Researcher: The target is protein adenylyltransferase, possibly a single domain of it, and the binder is a nanobody. Residues are numbered sequentially along each chain.

Target sequence: MITLEDARRVIREHFDELRKLYGVKDIEIFGSYARNEQRTDSDLDLLVEFEQPVGLLTISMLQVHLSELLGVEVDVVPKNSLRKELWDEVSREAVKV
Starting nanobody, the first parent sequence: QVQLQESGGGLVQAGGSLRVSCAASGRTSGIPITAWFRQAPGKEREFLAAMTSLGYTGYGDSVRGRFTISRDYAKNSVDLQLDGLRPEDTAVYYCAAESRITVGGVLTVAYYWGQGTQVTVSS

Computed backbone of the complex, before any changes:
């Protein structure tokens, strides 16, 4: 089980690669990892902003790539797809990478 | 626009191998993801493998270890090597690309699909 700071460090170390491959502009962590409440089976929830529009294939490949780098299951939510009802909650807890 | 054409399908005995190829033509620069899917009769289209423009690969769980996606730079194609074939692998194999297109001045995600190539595995 990795910590919030472990996840931030690994993502930062690979950020240039993620930008080149997937057009990633910004990544924030939210959910149980951002609150330090994660369990061994918890997904790492990421809020991701992209430089250009992306589709489901790009999002899926980014999830696979990050899951392999981090050794945990990763759930990518594009920032522009976040449901309006969740904006305040996610924005309050999200931690910049 | 992008056109995708699959080739390399055919009839093969169980345990055999085939290589299917996806050739892209048209405005092919900047395609971030190319993928392979398959669809057997009466089933939903199933993700098999994908490759990014810089060569990172991902695989569906059902085919991990048996199928290998690769790029042929000489042919400008994305290929899928099918090893250890079983009758259950019988399907139409489709190539797909995720790209972007401008619609009414707005950059929009676009998907392109080939016509498919039949792979039939006999017992």
């Amino acid at each position: 089980m990795i910590t919030l700071e472990d996840a931030r460090r690994v993502i930062r170390e690979h950020f240039d690669e993620l930008r080149k491959l997937y057009g990633v502009k910004d990544i924030e962590i939210f959910g149980s990892y951002a609150r330090n409440e994660q369990r061994t089976d918890s997904d790492l929830d990421l809020l991701v902003e992209f430089e250009q529009p992306v589709g489901l294939l790009t999002i899926s490949m980014l999830q696979v790539h990050l899951s392999e780098l981090l050794g945990v299951e990763v759930d990518v939510v594009p920032k522009n797809s976040l449901r309006k009802e969740l904006w305040d909650e996610v924005s309050r807890e999200a931690v910049k990478v | 626009q992008v056109q995708l054409q699959e080739s390399g399908g055919g009839l093969v005995q169980a345990g055999g191998s085939l290589r299917v190829s996806c050739a892209a033509s048209g405005r092919t620069s900047g395609i971030p993801i190319t993928a392979w899917f398959r669809q057997a009769p009466g089933k939903e289209r199933e993700f098999l493998a994908a490759m990014t423009s810089l060569g990172y690969t991902g695989y569906g769980d059902s085919v991990r270890g048996r199928f290998t996606i690769s790029r042929d730079y000489a042919k400008n194609s994305v290929d899928l090597q099918l090893d250890g074939l079983r009758p259950e692998d019988t399907a139409v194999y489709y190539c797909a690309a995720e790209s972007r297109i401008t619609v009414g001045g707005v950059l929009t995600v676009a998907y392109y699909w080939g016509q498919g190539t039949q792979v039939t595995v006999s017992s």

Every structure here, and the direction of every change in binding, comes from computation; no measurement has confirmed any of it. The first mutant combines A35W in CDR1 with Y56H in CDR2. Ala35 packs on the target's Leu57; Tyr56 packs on target Met61 and His65 and hydrogen-bonds to Glu68. What happens?

Modeller: The mutant ranks worse than the parent sequence, which stays. Its interface isn't modelled confidently, so new contacts can't be read. Tryptophan is far bulkier than alanine, so crowding is one possible reason, but the two effects can't be separated.

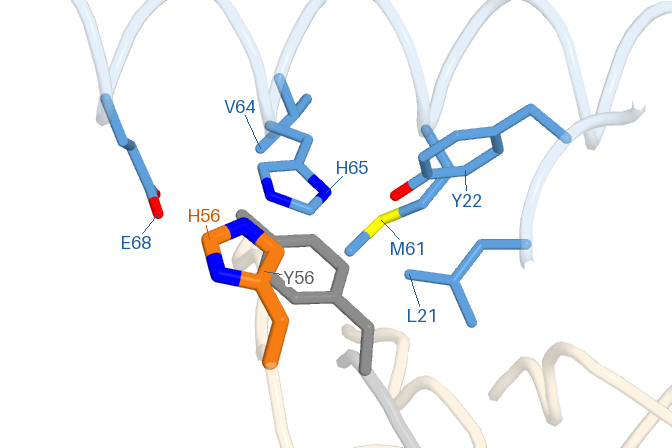
Y56H near target Met61, His65 and Glu68, with the old side chain gray, the new one orange and the target blue. Only one of the repeated predictions is pictured each time, with dashes for its possible hydrogen bonds; the text counts only contacts that most of the models share.

Researcher: Next, T52N and Y56R in CDR2 with R100H in CDR3. Thr52 packs on target Tyr22, and Tyr56 is as before. Arg100 hydrogen-bonds to Gln52 and the backbone of Pro53, packing on both.

Modeller: Predicted binding is reduced, and the parent sequence is kept. Asn52 hydrogen-bonds to Tyr22, while Arg56 keeps its packing, bonds to His65 and forms a salt bridge with Glu68. His100 retains only the Pro53 backbone bond. The smaller histidine's lost contacts may contribute, though three substitutions are mixed here.

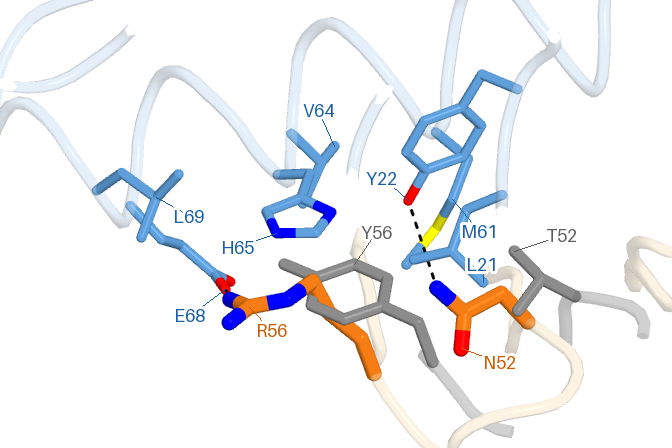
Y56R and T52N beside target Tyr22, Met61, His65 and Glu68.

Researcher: What about T57Q in CDR2 with Y111R in CDR3? Thr57 makes only slight contact with target Met61; Tyr111 hydrogen-bonds to the backbone of Leu56.

Modeller: This pair is predicted to be strongly damaging, so the parent sequence remains. The modelled pose is too uncertain to show new contacts. Arginine brings charge and loses tyrosine's aromatic ring, a plausible but unproven reason.

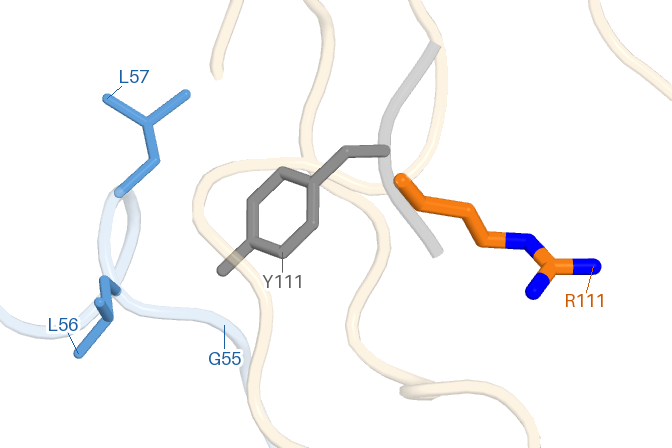
Y111R near target Gly55, Leu56 and Leu57.

Researcher: Now two prolines in CDR3, E98P and L107P. Glu98 hydrogen-bonds to the backbone of target Gly55, Leu56, Leu57 and Thr58 and to Thr58's side chain, and packs on Gly55 and Leu57. Leu107 packs on Gln52 and Pro53.

Modeller: The mutant ranks worse, and the parent sequence carries on. No reliable pose emerges. Proline's side chain can't hydrogen-bond, so losing Glu98's network is a likely cost; the share due to L107P is unknown.

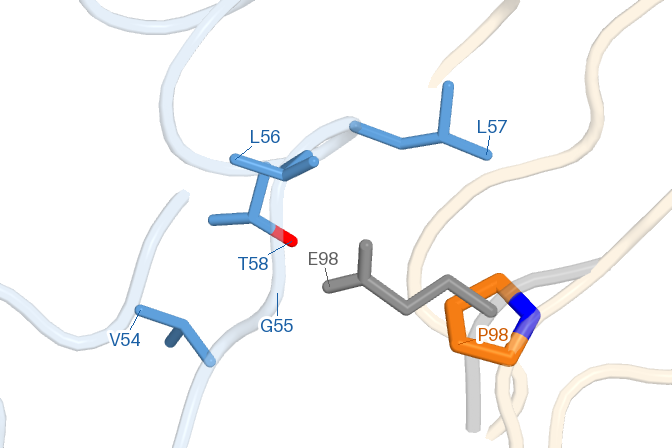
E98P laid onto the earlier design's pose, near target Gly55, Leu56, Leu57 and Thr58.

Researcher: And R100E with L107F? Arg100 bonds to target Gln52 and the Pro53 backbone, and Leu107 packs on the same two residues.

Modeller: Predicted binding is reduced relative to the parent sequence, which is retained. The new contacts can't be assigned with confidence. Glutamate reverses the charge at position 100, which may disrupt the old arrangement, but L107F could matter too.

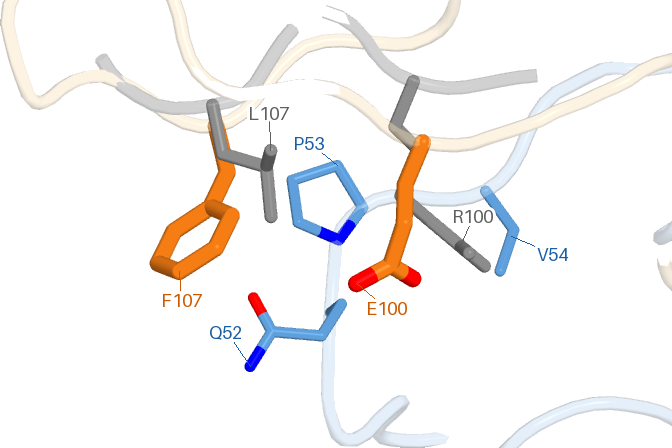
R100E and L107F facing target Gln52 and Pro53.

Researcher: Consider P32L and I33V in CDR1 plus L54Y in CDR2. Pro32 has no steady target contact. Ile33 packs on target Leu57, Thr58 and Met61, and Leu54 on Lys20 and Leu21.

Modeller: Together they are predicted to be strongly advantageous. Leu32 now packs on Val54, Val33 on Leu57 and Thr58, and Tyr54 on Leu21. Tyr111 also gains packing on Leu57, although Ala35 and Phe37 lose theirs. Added hydrophobic contact from Leu32 may help, but the three substitutions share the credit. All three enter the parent sequence.

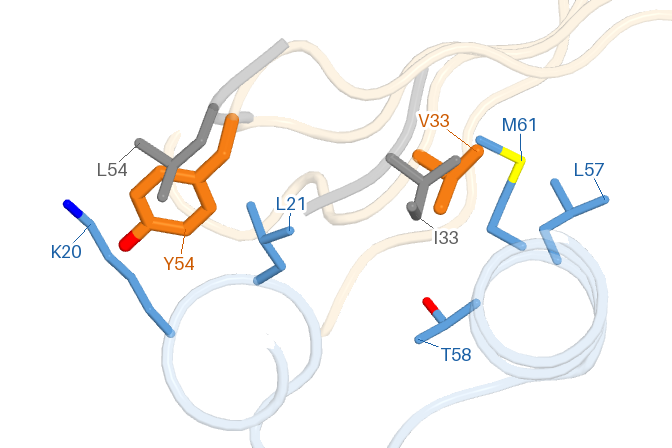
I33V and L54Y near target Lys20, Leu21, Leu57, Thr58 and Met61.

Researcher: On that new parent sequence, L32K joins E98R. Leu32 packs on target Val54; Glu98 still holds its bonds along Gly55 to Thr58.

Modeller: The mutant ranks far worse, leaving the parent sequence as it is. Its contacts remain unresolved. Both substitutions introduce positive charge, one replacing a hydrophobic side chain and the other an acidic one, so either loss could contribute.

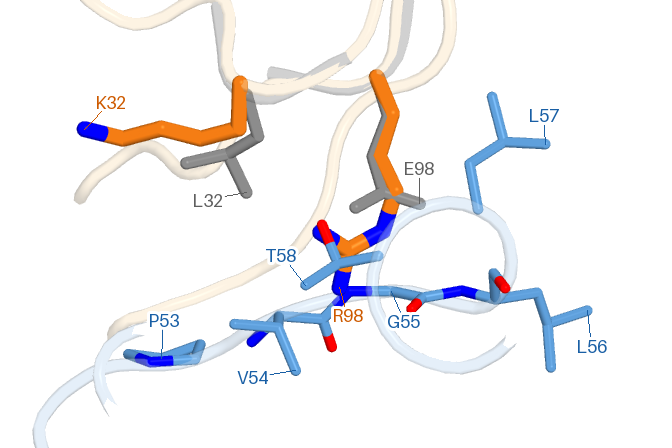
E98R and L32K laid onto the earlier design's pose, near target Val54, Gly55, Leu57 and Thr58.

Researcher: How does Y54N with L107V do? Tyr54 packs on target Leu21, and Leu107 on Gln52 and Pro53.

Modeller: Predicted binding is essentially unchanged, and the parent sequence is not replaced. Asn54 still packs on Leu21 and adds a hydrogen bond to Lys20's backbone; Val107 keeps only Pro53. The polar gain may offset the smaller hydrophobic contact.

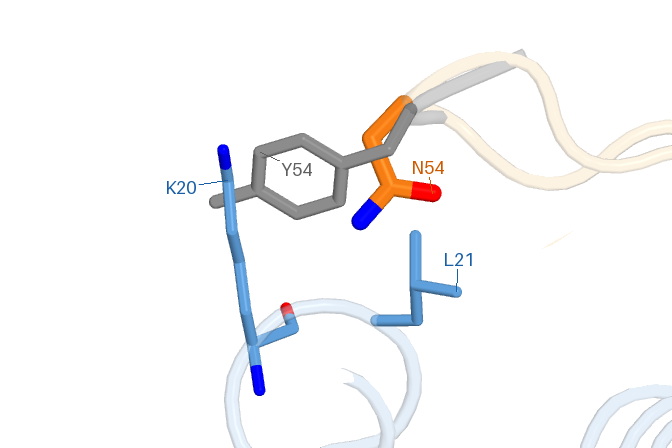
Y54N beside target Lys20 and Leu21.

Researcher: Next come T52S, R100Q and Y111Q. Thr52 now packs on target Met61. Arg100 bonds to Gln52 and the Pro53 backbone; Tyr111 bonds to the Leu56 backbone and packs on Leu57.

Modeller: The trio ranks far worse, so the parent sequence stands. Ser52, Gln100 and Gln111 all keep only faint contact with their old partners, and Leu32 loses Val54. The vanished hydrogen bonds at 100 and 111 are a likely reason, without showing which matters more.

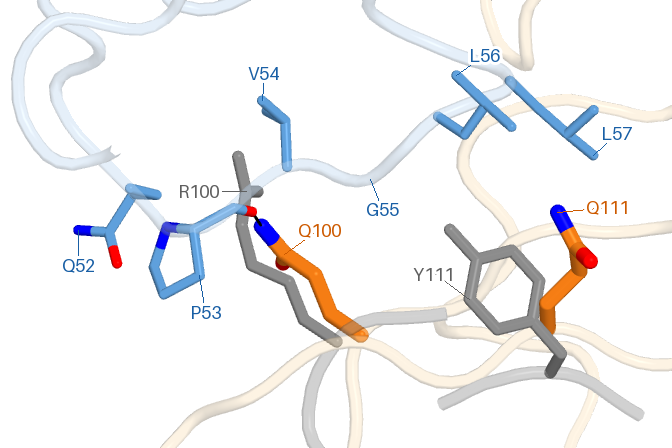
R100Q and Y111Q near target Gln52, Pro53, Leu56 and Leu57.

Researcher: Try T52N again, this time with V109I in CDR3. Thr52 packs on target Met61, and Val109 on Pro53, Val54 and Gly55.

Modeller: This mutant ranks better and becomes the parent sequence. Asn52 keeps Met61 and adds a hydrogen bond to Leu21's backbone, while Ile109 packs on the same three residues as valine. Asparagine's polar side chain offers a plausible reason, though V109I may contribute. Elsewhere, Tyr56 gains Tyr22 but loses its bond to Glu68.

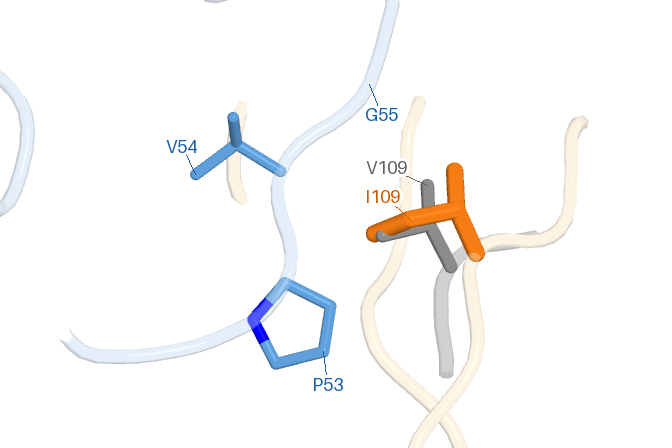
V109I against target Pro53, Val54 and Gly55.

Researcher: With those two in place, what do E98T and R100L do? Glu98 bonds along target Gly55 to Thr58, and Arg100 to Gln52 and the Pro53 backbone.

Modeller: They are predicted to be strongly damaging as a pair; the parent sequence is unchanged. The interface can't be modelled reliably. Leucine can't replace arginine's side-chain hydrogen bonds, and threonine lacks glutamate's acidic group, so lost polar contacts are a reasonable inference.

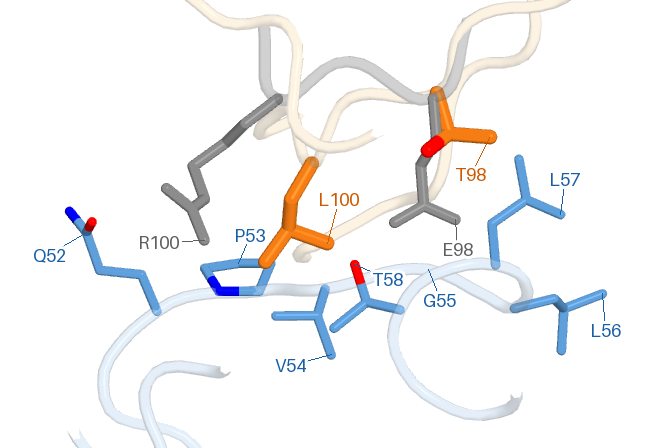
E98T and R100L laid onto the earlier design's pose, near target Gln52, Pro53, Gly55 and Thr58.

Researcher: Then A50V in CDR2 with I109P? Ala50 touches target Met61 only lightly, and Ile109 packs on Pro53, Val54 and Gly55.

Modeller: Predicted binding is greatly reduced, and the parent sequence holds. Yet Val50 packs on Met61, Pro109 keeps all three old contacts, and the binder's Arg64 even gains a salt bridge with Glu68. These contacts don't explain the drop.

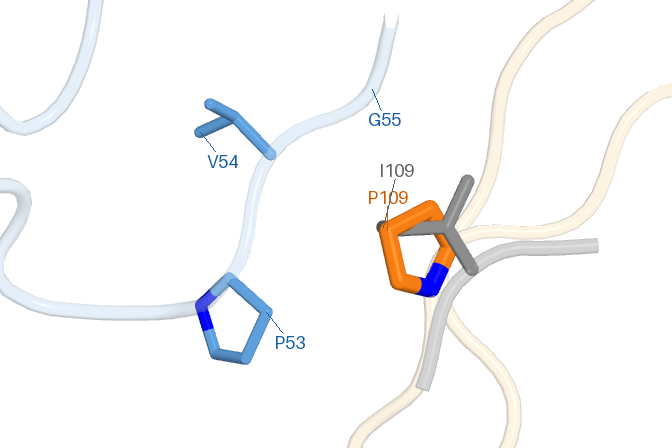
I109P near target Pro53, Val54 and Gly55.

Researcher: L32G and L107F come next. Leu32 now makes slight contact with target Pro53, Val54 and Thr58; Leu107 packs on Gln52 and Pro53.

Modeller: The mutant ranks far worse, so neither substitution is carried forward. Gly32 has no steady contact, Phe107 packs only on Pro53, and Arg100 loses its contacts with Pro53. The bulk of phenylalanine may disturb this region, but L32G also removes a hydrophobic side chain.

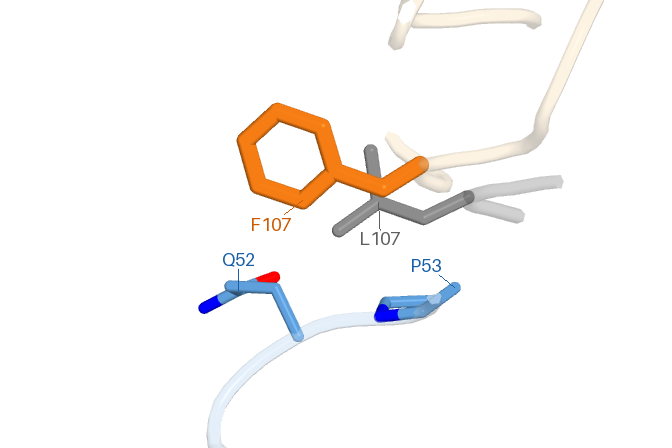
L107F beside target Gln52 and Pro53.

Researcher: Does Y54L with R100F change things? Tyr54 packs on target Lys20 and Leu21, and Arg100 keeps its bonds to Gln52 and the Pro53 backbone.

Modeller: Yes, the pair is predicted to be strongly damaging, and the parent sequence stays. Leu54 retains only Leu21; Phe100 packs on Pro53 without either hydrogen bond. Phenylalanine's nonpolar side chain can't restore them, a likely part of the loss.

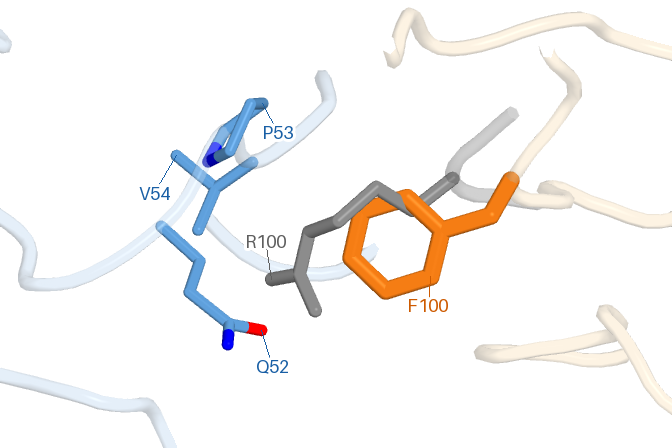
R100F near target Gln52 and Pro53.

Researcher: Now Y56R returns, alongside G58S in CDR2. Tyr56 packs on target Leu21, Tyr22, Met61 and His65 and bonds to His65; Gly58 lightly touches Met61.

Modeller: Predicted binding is improved, and both substitutions join the parent sequence. Arg56 keeps Leu21, Met61 and His65 and forms a salt bridge with Glu68, while Ser58 packs on Met61. The opposite charges of Arg56 and Glu68 are a plausible reason, with G58S a possible contributor.

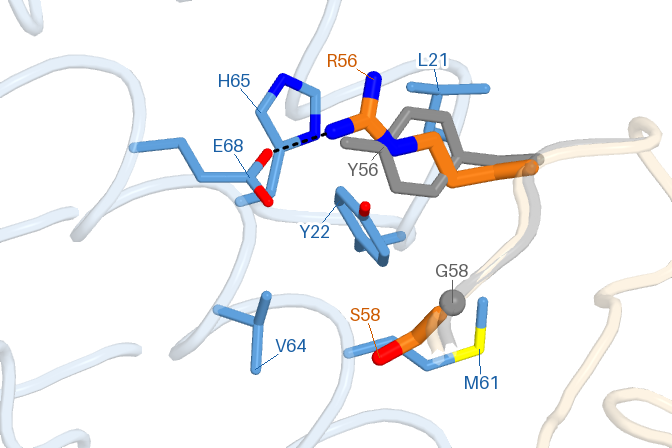
Y56R and G58S near target Leu21, Met61, His65 and Glu68.

Researcher: On this parent sequence, take T57W and Y111I. Thr57 only grazes target Met61; Tyr111 bonds to the Leu56 backbone and packs on Leu57.

Modeller: The mutant ranks worse and is not adopted. Trp57 still only grazes Met61, and Ile111 makes no steady contact. Isoleucine's side chain can't hydrogen-bond, so the lost Leu56 bond may matter, though Tyr54 and Ser58 also lose contacts.

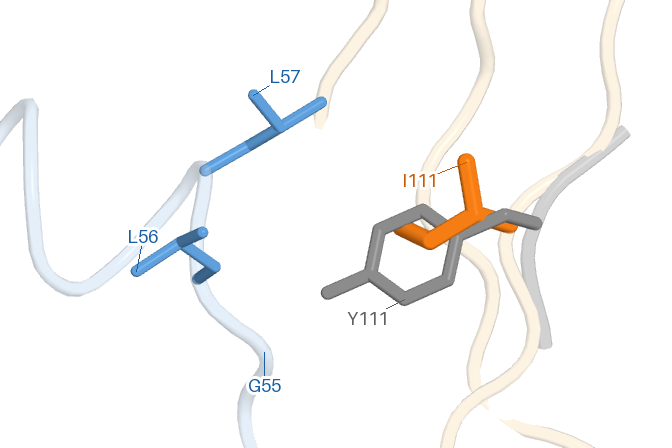
Y111I near target Leu56 and Leu57.

Researcher: What of R100H with I101V, both in CDR3? Arg100 bonds to target Gln52 and the Pro53 backbone and packs on Gln52. Ile101 has no steady contact.

Modeller: The pair is predicted to be tolerated, with binding about the same; the parent sequence is kept. His100 retains the Pro53 backbone bond and Gln52 packing, and Val101 remains without steady contact. The surviving polar contact may explain the tolerance.

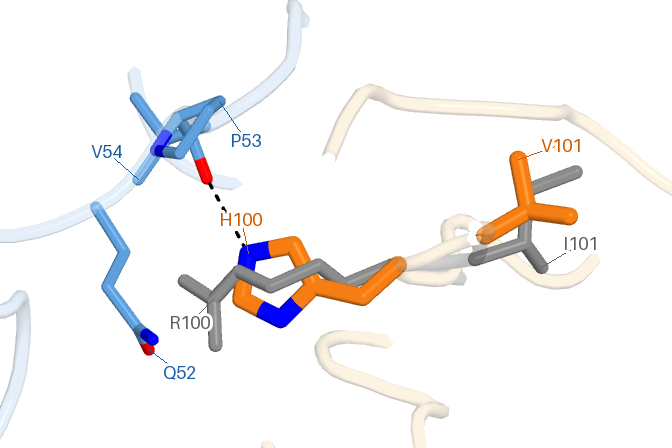
R100H and I101V near target Gln52 and Pro53.

Researcher: And R100K, I109W and Y111H together? Arg100 is as just described, Ile109 packs on target Pro53, Val54 and Gly55, and Tyr111 bonds to the Leu56 backbone and packs on Leu57.

Modeller: Predicted binding is greatly reduced, so the parent sequence stands. Lys100 keeps only the Gln52 bond, and His111 only Leu57. Trp109 retains its packing and adds a bond to Val54's backbone. Lost backbone bonds at Pro53 and Leu56 may outweigh that gain.

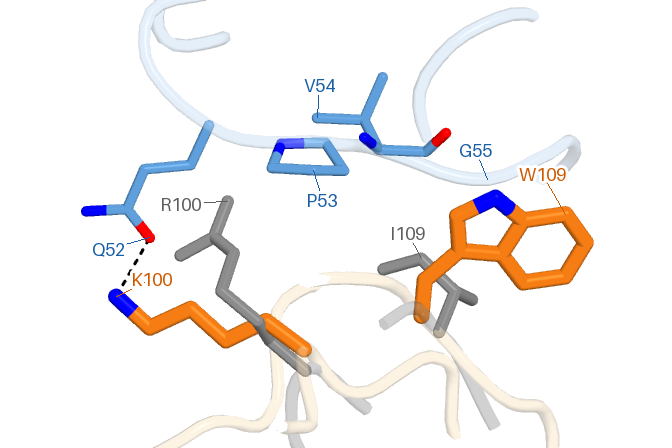
I109W and R100K near target Gln52, Pro53, Val54 and Gly55.

Researcher: Which sequence is best overall?

Modeller: The mutant that added Y56R and G58S. It ranks far better than the starting nanobody and also carries P32L, I33V, L54Y, T52N and V109I.

Final nanobody sequence: QVQLQESGGGLVQAGGSLRVSCAASGRTSGILVTAWFRQAPGKEREFLAAMNSYGRTSYGDSVRGRFTISRDYAKNSVDLQLDGLRPEDTAVYYCAAESRITVGGVLTIAYYWGQGTQVTVSS

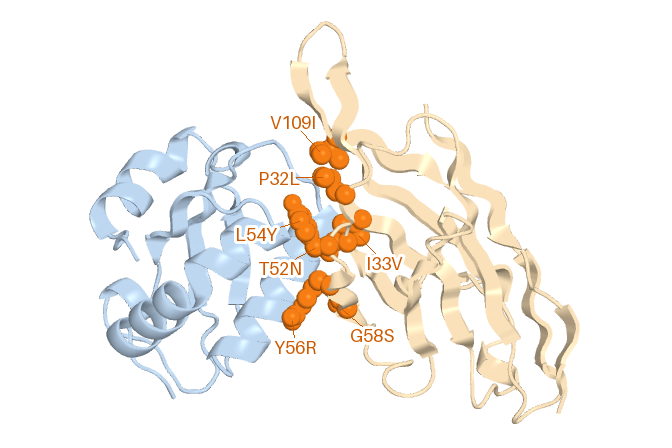
The whole final complex, target pale blue and binder pale orange, with side chains that differ from the start as orange spheres.

Researcher: What does this target want from a binder?

Modeller: The predictions favor a CDR3 that pairs polar anchors with hydrophobic packing. Glu98 serves the backbone from Gly55 to Thr58; proline, arginine and threonine there all appear in losing mutants. Arg100 serves Gln52 and the Pro53 backbone. Histidine is tolerated in one pairing, but the other replacements tried all accompany losses. Tyr111 combines a hydrogen bond to Leu56 with packing on Leu57, and no tested replacement ranks well.

Beside them, position 109 favors isoleucine over proline or tryptophan, and position 107 a modest hydrophobic residue: leucine, or valine at little cost, rather than phenylalanine or proline.

In CDR1, leucine at 32 and valine at 33 belong to the strongest gain, while lysine or glycine at 32 accompanies large losses. In CDR2, Asn52 reaches Leu21's backbone, Tyr54 packs on Lys20 and Leu21, Arg56 pairs with Glu68, and Ser58 packs on Met61. Asn52 and Arg56 also appear together in an early losing mutant, so their value may depend on context.

The things to avoid are losing the polar anchors, placing positive charge at 32 or 98, and adding bulk at 35, 57 or 107. Because every mutant combines substitutions, these remain predicted preferences, not isolated effects.